# Minibinder variants against 3-dehydroquinate dehydratase

The target was 3-dehydroquinate dehydratase, an enzyme of the shikimate pathway to aromatic amino acids. The site comprised a β-strand, its flanking loops and a neighbouring helix, and the binder was a 63-residue miniprotein.

Target sequence: MKRVMILNGPNLNMLGIREPHIYGTTTLAEVNASCEEAAAKLGLKLAFHQSNHEGVLVDLIQSARQDADAIVINPAGLSFTSVSIMDAIKTFEGPVLEVHISNIHARDEYHRHSKISFVATGVICGLGPFGYIAALHAIANMK

Starting binder sequence: GFITFAFTNLEEDDYDVMLERFLEWLKEWQDNGGKLSDEYFRRKNEELEKELRKLRAARRAAR

Modelled complex:
């Protein structure tokens, strides 16, 4: 049974409230519930976290070296600024899938160039909350 | 190499097709040792967006 750590960066605790025309009305708790439902069908075990603090996310990524087989990460705004998260991801040897609810490549230049993409196994953007589900399917189907 | 799956204006009725295509692309990416380029997936994303527009139009015409 593969263990997947799902990490959510700053402000994702406000999902469902913030800019619903871009991010929709689904809450992070509802995303977690949908992920757990998909994981049960796929035979995955989940740990689901959110933090507004870069260092907490760095610590969790480091702990994943012991506690997880794969990472799904929505780094939110830290995607574009955090060398620290990028460096933490480099220490993890399993697959790392980067997820964004909106299509960051269709937005302005600051959102077009995620630093995390340089070290991630793959990137899923613009599927809304379904992007998390797609990432779990990817992990379940990876060799 | 990165697998990239990036879309705009996705509708809930599109999710099953999107998952099917995503899993096909994942298999292709793995079969090529993870070496398919970012540009390859950019083209695949553009092609799928065109396909989705056609599927949405067909759904509306059938309703």
């Amino acid at each position: 049974m593969k263990r997947v750590m799902i990490l959510n960066g700053p402000n994702l605790n406000m999902l469902g409230i913030r800019e619903p025309h871009i991010y929709g009305t689904t809450t992070l708790a509802e995303v977690n519930a949908s992920c757990e439902e998909a994981a049960a069908k796929l035979g995955l075990k989940l740990a689901f976290h959110q933090s507004n603090h870069e260092g907490v996310l760095v610590d969790l990524i480091q702990s994943a070296r012991q506690d997880a087989d794969a990472i799904v990460i929505n780094p939110a705004g830290l995607s574009f600024t955090s060398v620290s998260i990028m460096d933490a991801i480099k220490t993890f040897e399993g697959p790392v899938l980067e997820v964004h609810i909106s299509n960051i490549h269709a937005r302005d230049e600051y959102h077009r160039h995620s630093k995390i993409s340089f070290v991630a196994t793959g990137v899923i953007c613009g599927l809304g909350p379904f992007g998390y589900i797609a990432a779990l399917h990817a992990i379940a189907n990876m060799k | 190499g990165f697998i990239t799956f990036a879309f705009t204006n996705l509708e809930e009725d599109d999710y099953d097709v999107m998952l099917e295509r995503f899993l096909e692309w994942l298999k292709e990416w793995q079969d090529n040792g993870g070496k398919l380029s970012d540009e390859y997936f950019r083209r695949k994303n553009e092609e799928l967006e065109k396909e989705l527009r056609k599927l949405r139009a067909a759904r509306r015409a059938a309703r």

In the starting complex, binder Ile3, Phe5 and Phe7 formed backbone hydrogen bonds along the target strand, at Val123 and Cys125. The binder's first helix lay against the target surface running from Phe130 to Met142.

All structures and changes in binding described here were predicted computationally, not observed in experiments. Each trial was compared with the parent sequence, meaning the highest-ranked design up to that point.

## The strand and the middle of the first helix

Trial 1 made the substitution Thr4→Asn in the binder's strand and ranked about the same as the parent sequence. Threonine had only grazed target His105 and Val123, whereas asparagine rested against Val123. Binder Phe2 also gained contact with target Val123, and binder Ile3 with target Gly122. The added contact brought no evident advantage, and Thr4 stayed.

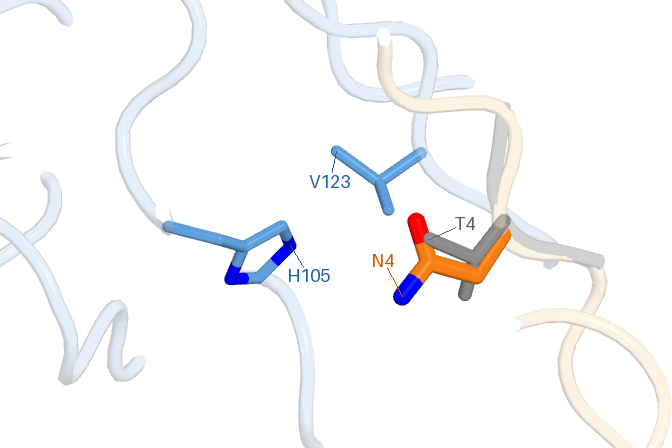
Thr4→Asn near target His105 and Val123, with the old side chain in gray, the new one in orange and target residues in blue. These views use one predicted model apiece and draw its polar contacts as dashes; only those that persist from model to model count as bonds in the text.

In trial 2, Leu23→Gln in the binder's first helix ranked worse. Leucine had lain against target His137, and the variant could not be placed reliably on the target. A polar amide was probably a poorer cover for the histidine ring than leucine's hydrocarbon tip. The substitution was dropped.

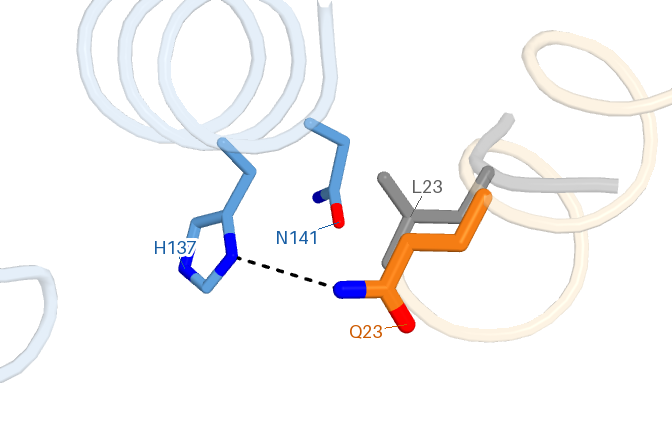
Leu23→Gln beside target His137 and Asn141.

Trial 3 put Leu23→Phe at the same position, and it too ranked worse. The predicted placement was again uncertain, leaving no clear replacement for the contact with target His137. Since phenylalanine is nonpolar, the result suggested that size and shape mattered here as well as hydrophobicity. Leu23 was retained.

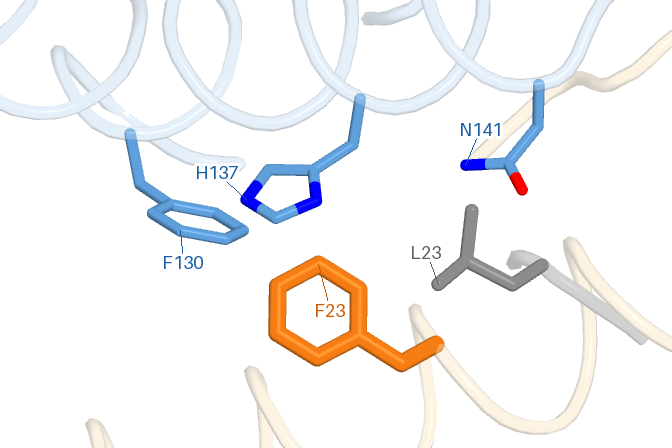
Leu23→Phe with target Phe130, His137 and Asn141.

Thr4→Ser, in trial 4, left the ranking essentially unchanged. Serine, which lacks threonine's methyl group, brushed target Val123 but no longer His105, while binder Phe2 settled against Val123. Together with the asparagine result, this implied that position 4 contributed little through its side chain. The parent sequence kept threonine.

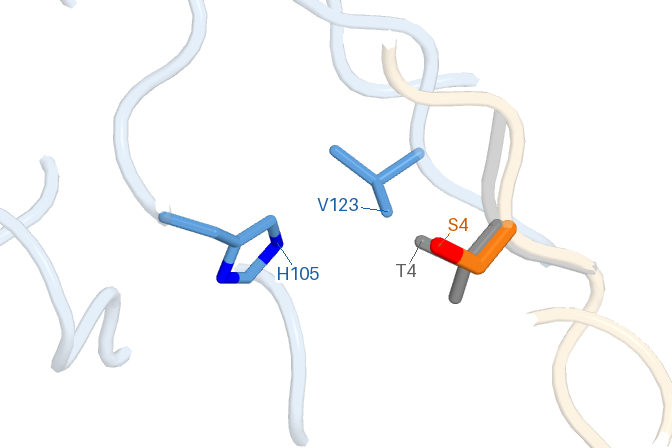
Thr4→Ser near target His105 and Val123.

## The hydrophobic face of the strand, loop and helix

Trial 5 combined Phe5→Lys in the strand with Leu26→Arg in the helix and ranked far worse. Binder Phe5 had contacted target Ile124 and Leu127, and binder Leu26 had met target Ala138 and Met142. The variant had no dependable bound arrangement. Placing positive charges against these nonpolar patches was a likely cause, although the cost could not be divided between the substitutions. Neither was kept.

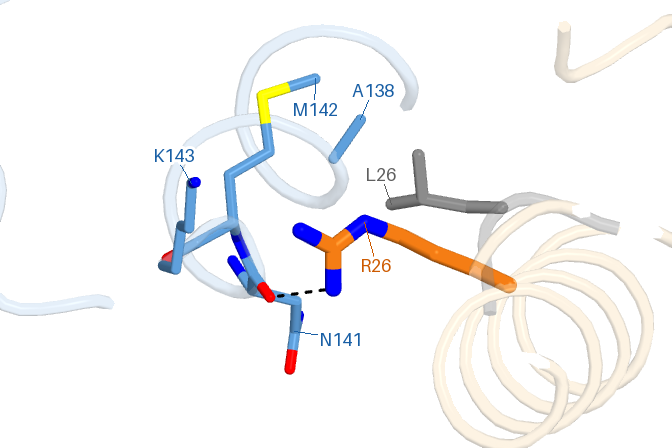
Leu26→Arg among target Ala138, Asn141, Met142 and Lys143.

With Leu19→Val in the first helix, trial 6 ranked worse than the parent sequence. Leucine had spanned target Phe130 and His137, and with valine the binder's position became uncertain. Valine is shorter, and its branch close to the backbone suits helices less well, so either lost reach or a less stable helix may have been responsible. Leu19 stayed.

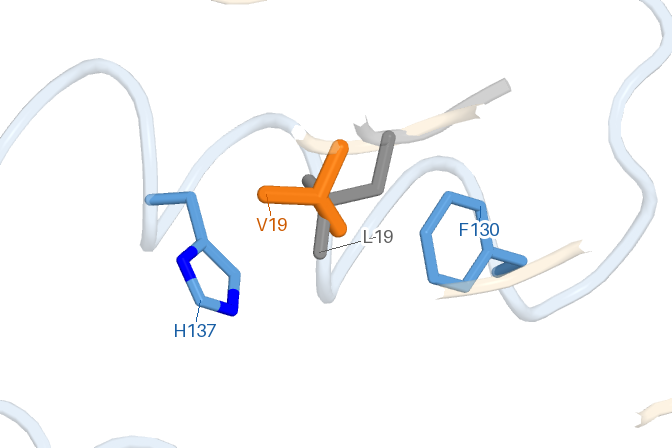
Leu19→Val beside target Phe130 and His137.

Trial 7 paired Phe7→Val, in the loop after the binder's strand, with Leu26→Ala, and the pair ranked worse. Phe7 had leaned on target Leu127, and Leu26 on target Ala138 and Met142. The modelled complex was too uncertain to show what replaced those contacts. Both substitutions removed nonpolar surface, a plausible cost, but this trial did not separate their effects. The parent sequence was unchanged.

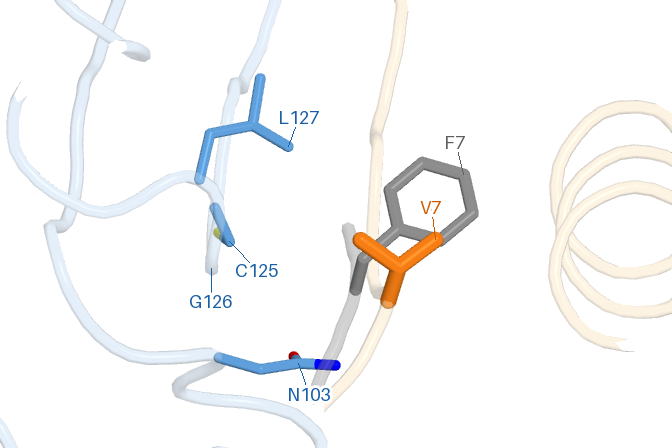
Phe7→Val, with the variant laid onto the parent's pose, near target Asn103, Cys125, Gly126 and Leu127.

Leu19→Pro ranked worse in trial 8 and was discarded. Where leucine had reached target Phe130 and His137, no trustworthy contacts could be assigned. Proline lacks the backbone amide hydrogen used in helical hydrogen bonding and, like valine, has less reach than leucine. Both results were consistent with a need for a longer, helix-compatible side chain.

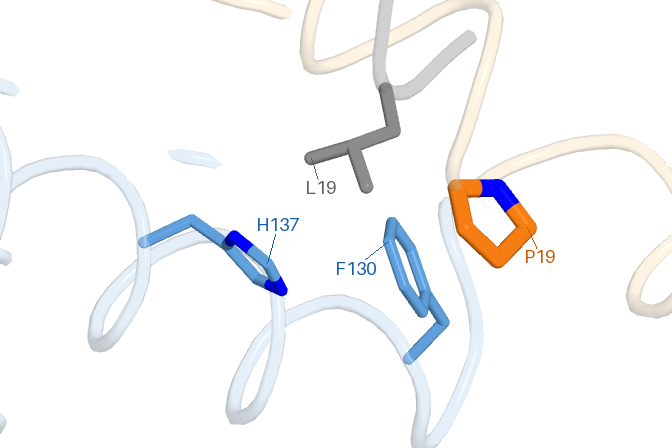
Leu19→Pro beside target Phe130 and His137.

## The strand and its flanking loops

Trial 9 introduced Phe2→Arg and Phe7→Val, on either side of the binder's strand, and ranked better. Phe2 had only skimmed target Ser117, Ala120 and Thr121, whereas arginine lay against Ser117. Val7 preserved both the backbone hydrogen bond with target Cys125 and the contact with Leu127. Binder Leu26 additionally reached target Asn141.

A flexible, polar side chain may have suited the surroundings of position 2 better than an aromatic ring. Neither substitution was tested alone, however, so the gain belonged to the pair, and both entered the parent sequence.

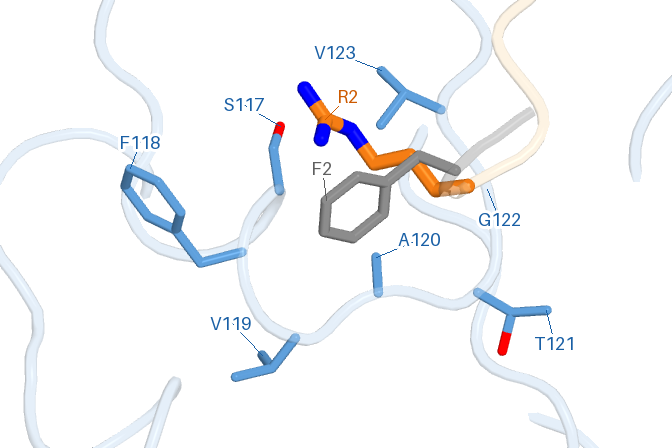
Phe2→Arg alongside the target segment from Ser117 to Val123.

In trial 10, Phe5→Tyr ranked worse than this new parent sequence. Tyrosine kept the backbone hydrogen bonds with target Val123 and Cys125 and the side-chain contacts with Ile124 and Leu127, but binder Ile3 lost a backbone hydrogen bond that the parent made with target Thr121. The added hydroxyl may have fitted poorly among nonpolar neighbours and disturbed the strand pairing. Tyrosine was not kept.

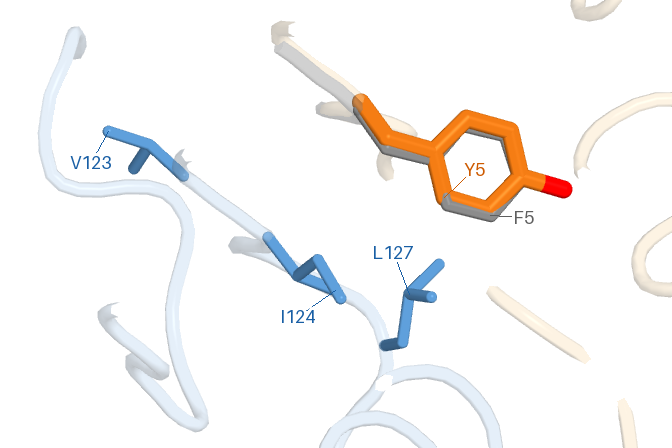
Phe5→Tyr with target Val123, Ile124 and Leu127.

Trial 11 made Phe5→Leu, which ranked far better. Leucine maintained the same backbone bonds with target Val123 and Cys125 and the same partners, Ile124 and Leu127, while binder Arg2 gained contact with target Thr121. These modest differences did not explain the size of the gain. A compact aliphatic side chain possibly nested against the target's branched residues more easily than either ring. Leu5 was carried forward with Arg2 and Val7.

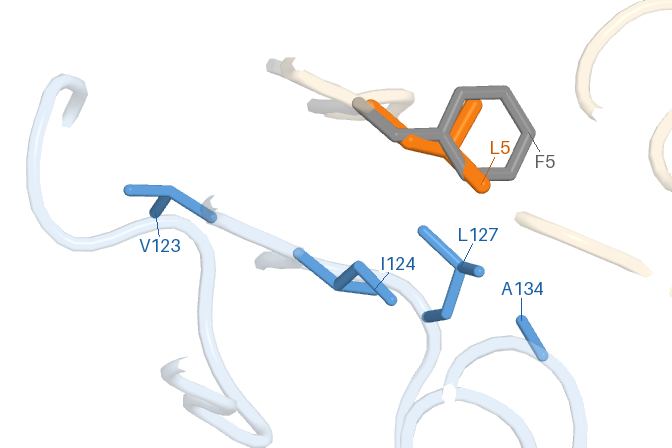
Phe5→Leu among target Val123, Ile124, Leu127 and Ala134.

## The first helix and the loop before it

Trial 12 combined Leu10→Phe in the loop with Leu26→Trp in the helix and ranked worse. Phe10 contacted target Leu127, as leucine had. Trp26 retained target Ala138, Asn141 and Met142, reached Leu97 and donated a hydrogen bond to the backbone of Ala138. Binder Arg2 also picked up target Phe118.

Against those additions, binder Ile3 lost its backbone bond with target Thr121, and binder Met18 and Leu23 parted from target Phe130 and Asn141, respectively. The added bulk seemed to have shifted the binder, and the pair was dropped.

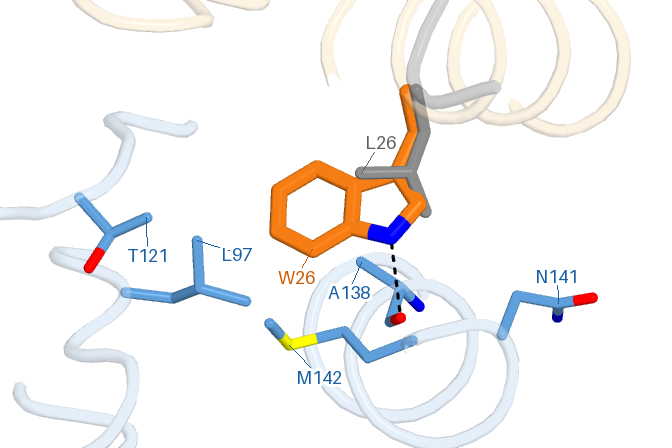
Leu26→Trp in the double variant, with target Leu97, Thr121, Ala138, Asn141 and Met142.

Leu26→Trp alone, in trial 13, ranked far worse. Tryptophan again added the contact with target Leu97 and the bond to Ala138, and binder Asp31 formed a salt bridge with target Lys143. However, target Thr121 lost both its contact with binder Arg2 and its backbone bond with Ile3, and binder Met18 again left target Phe130. The large indole ring apparently gained local contacts at the expense of the fit elsewhere, so Leu26 remained.

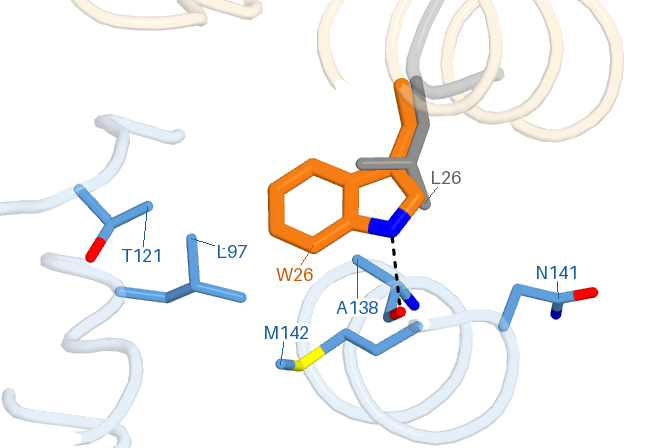
Leu26→Trp alone, with target Leu97, Thr121, Ala138, Asn141 and Met142.

In trial 14, Leu10→Phe together with Tyr15→Glu ranked about level with the parent sequence. Phe10 touched target Phe130 as well as Leu127, and Glu15, in the helix, lay against Phe130 as tyrosine had. The backbone of binder Val7 gained a hydrogen bond to target Asn103, while binder Met18 lost contact with Phe130. Gains and losses may have offset each other, and neither substitution was adopted.

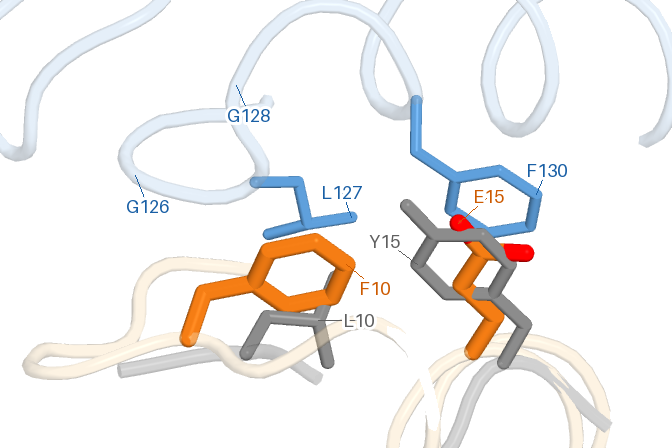
Leu10→Phe and Tyr15→Glu near target Gly126, Leu127, Gly128 and Phe130.

Trial 15, Lys27→Asp in the first helix, made no appreciable difference to the ranking. Neither side chain had a lasting contact with the target, which probably explained why a charge reversal was tolerated right beside Leu26. The parent sequence kept lysine.

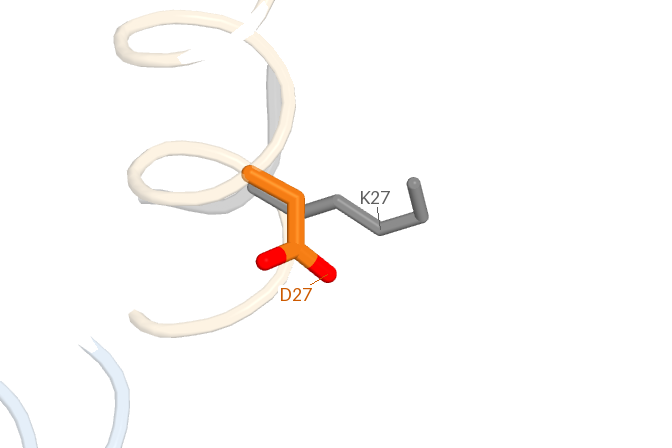
Lys27→Asp, with no target residue close enough to be drawn.

Tyr15→Glu on its own ranked about the same in trial 16. Glutamate preserved the contact with target Phe130, perhaps through its methylene groups, so an aromatic ring appeared unnecessary at this position. Comparison with trial 14 also suggested that Leu10→Phe had little effect alongside Glu15. Tyr15 stayed.

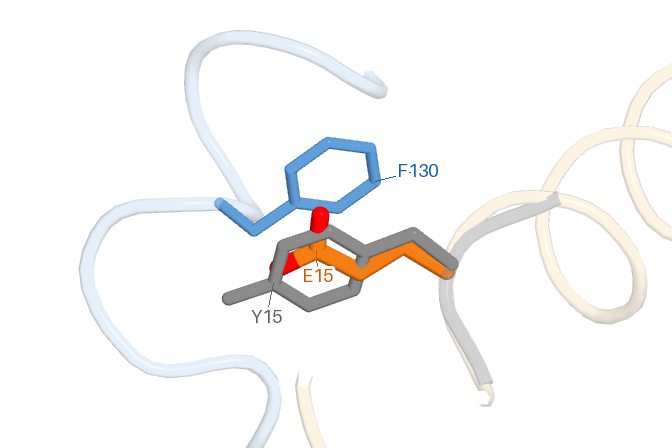
Tyr15→Glu beside target Phe130.

## The amino terminus, strand and helix centre

Trial 17 made Arg2→Lys and ranked roughly on a par with the parent sequence. Arginine had contacted target Ser117 and Thr121 and hydrogen-bonded to the Ser117 backbone. Lysine lay along target Ser117, Phe118 and Ala120, bonding instead to the backbones of Phe118 and Ala120. Either long, positively charged side chain seemed able to find carbonyl partners here. Arg2 was retained.

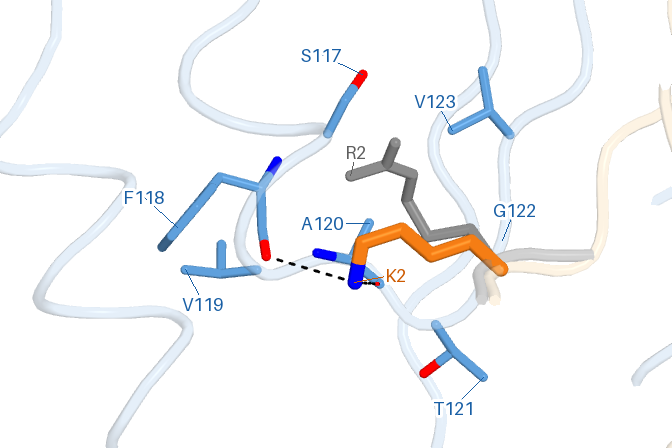
Arg2→Lys alongside the target segment from Ser117 to Val123.

Ile3→Leu in the strand and Leu19→Gln in the helix, combined in trial 18, ranked worse. Leu3 kept the backbone bonds with target Thr121 and Val123. Gln19 touched only target His137, whereas leucine had also met Phe130 and Ala134. Binder Val7 gained a backbone bond to target Asn103, and binder Arg2 lost contact with Thr121. Reduced nonpolar contact at position 19 was a reasonable explanation, in line with valine and proline, but a cost from Leu3 could not be excluded. Neither was kept.

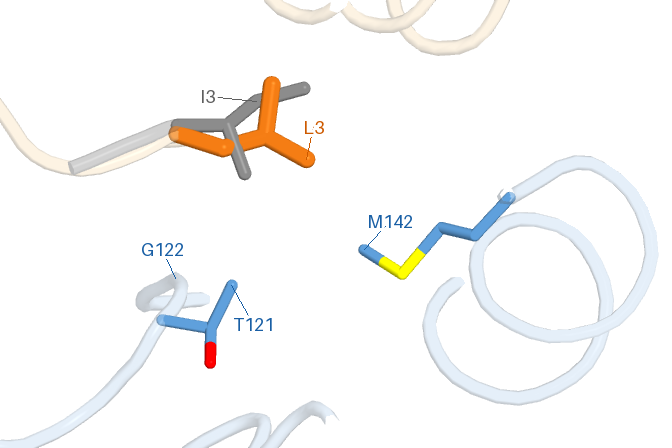
Ile3→Leu near target Thr121, Gly122 and Met142.

## The whole interface

The best design overall came from trial 11 and carried Phe2→Arg, Phe5→Leu and Phe7→Val. It ranked far better than the starting design, and its interface was predicted with confidence.

Final binder sequence: GRITLAVTNLEEDDYDVMLERFLEWLKEWQDNGGKLSDEYFRRKNEELEKELRKLRAARRAAR

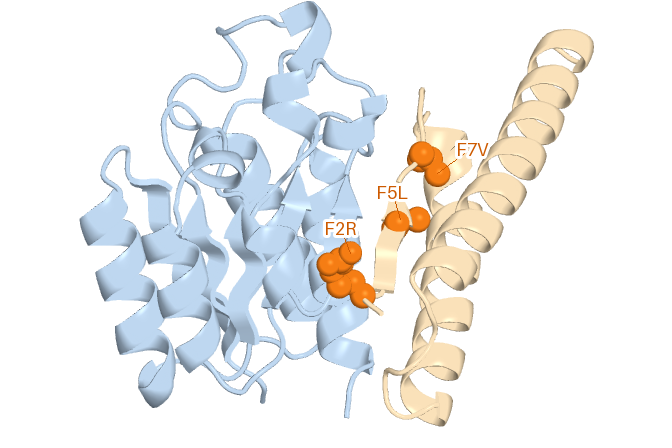
The final complex, with the target in pale blue, the binder in pale orange and the side chains that differ from the start as orange spheres.

The predictions favored a binder strand paired through the backbone of positions 3 and 5 with target Thr121, Val123 and Cys125. At position 5, facing target Ile124 and Leu127, leucine was preferred to phenylalanine, and phenylalanine to tyrosine. Binder Val7 and Leu10 also covered Leu127, while either arginine or lysine at position 2 supplied hydrogen bonds to the target backbone around Ser117.

Along the binder's helix, the predictions favored leucine at positions 19, 23 and 26, against the target surface from Phe130 to Met142. Binder Met18, Phe22, Trp29 and Gln30 also made contacts but were never varied. Positions 4, 15 and 27 tolerated the polar or charged replacements tried.

The substitutions to avoid, on these predictions, were tyrosine at position 5, valine or proline at 19, glutamine or phenylalanine at 23, and especially tryptophan at 26. Positive charges at 5 and 26, alanine at 26 and glutamine at 19 were also suspect, though tested only in pairs. Overall, the predictions favored medium-sized aliphatic side chains that covered the nonpolar patches while leaving the strand pairing intact.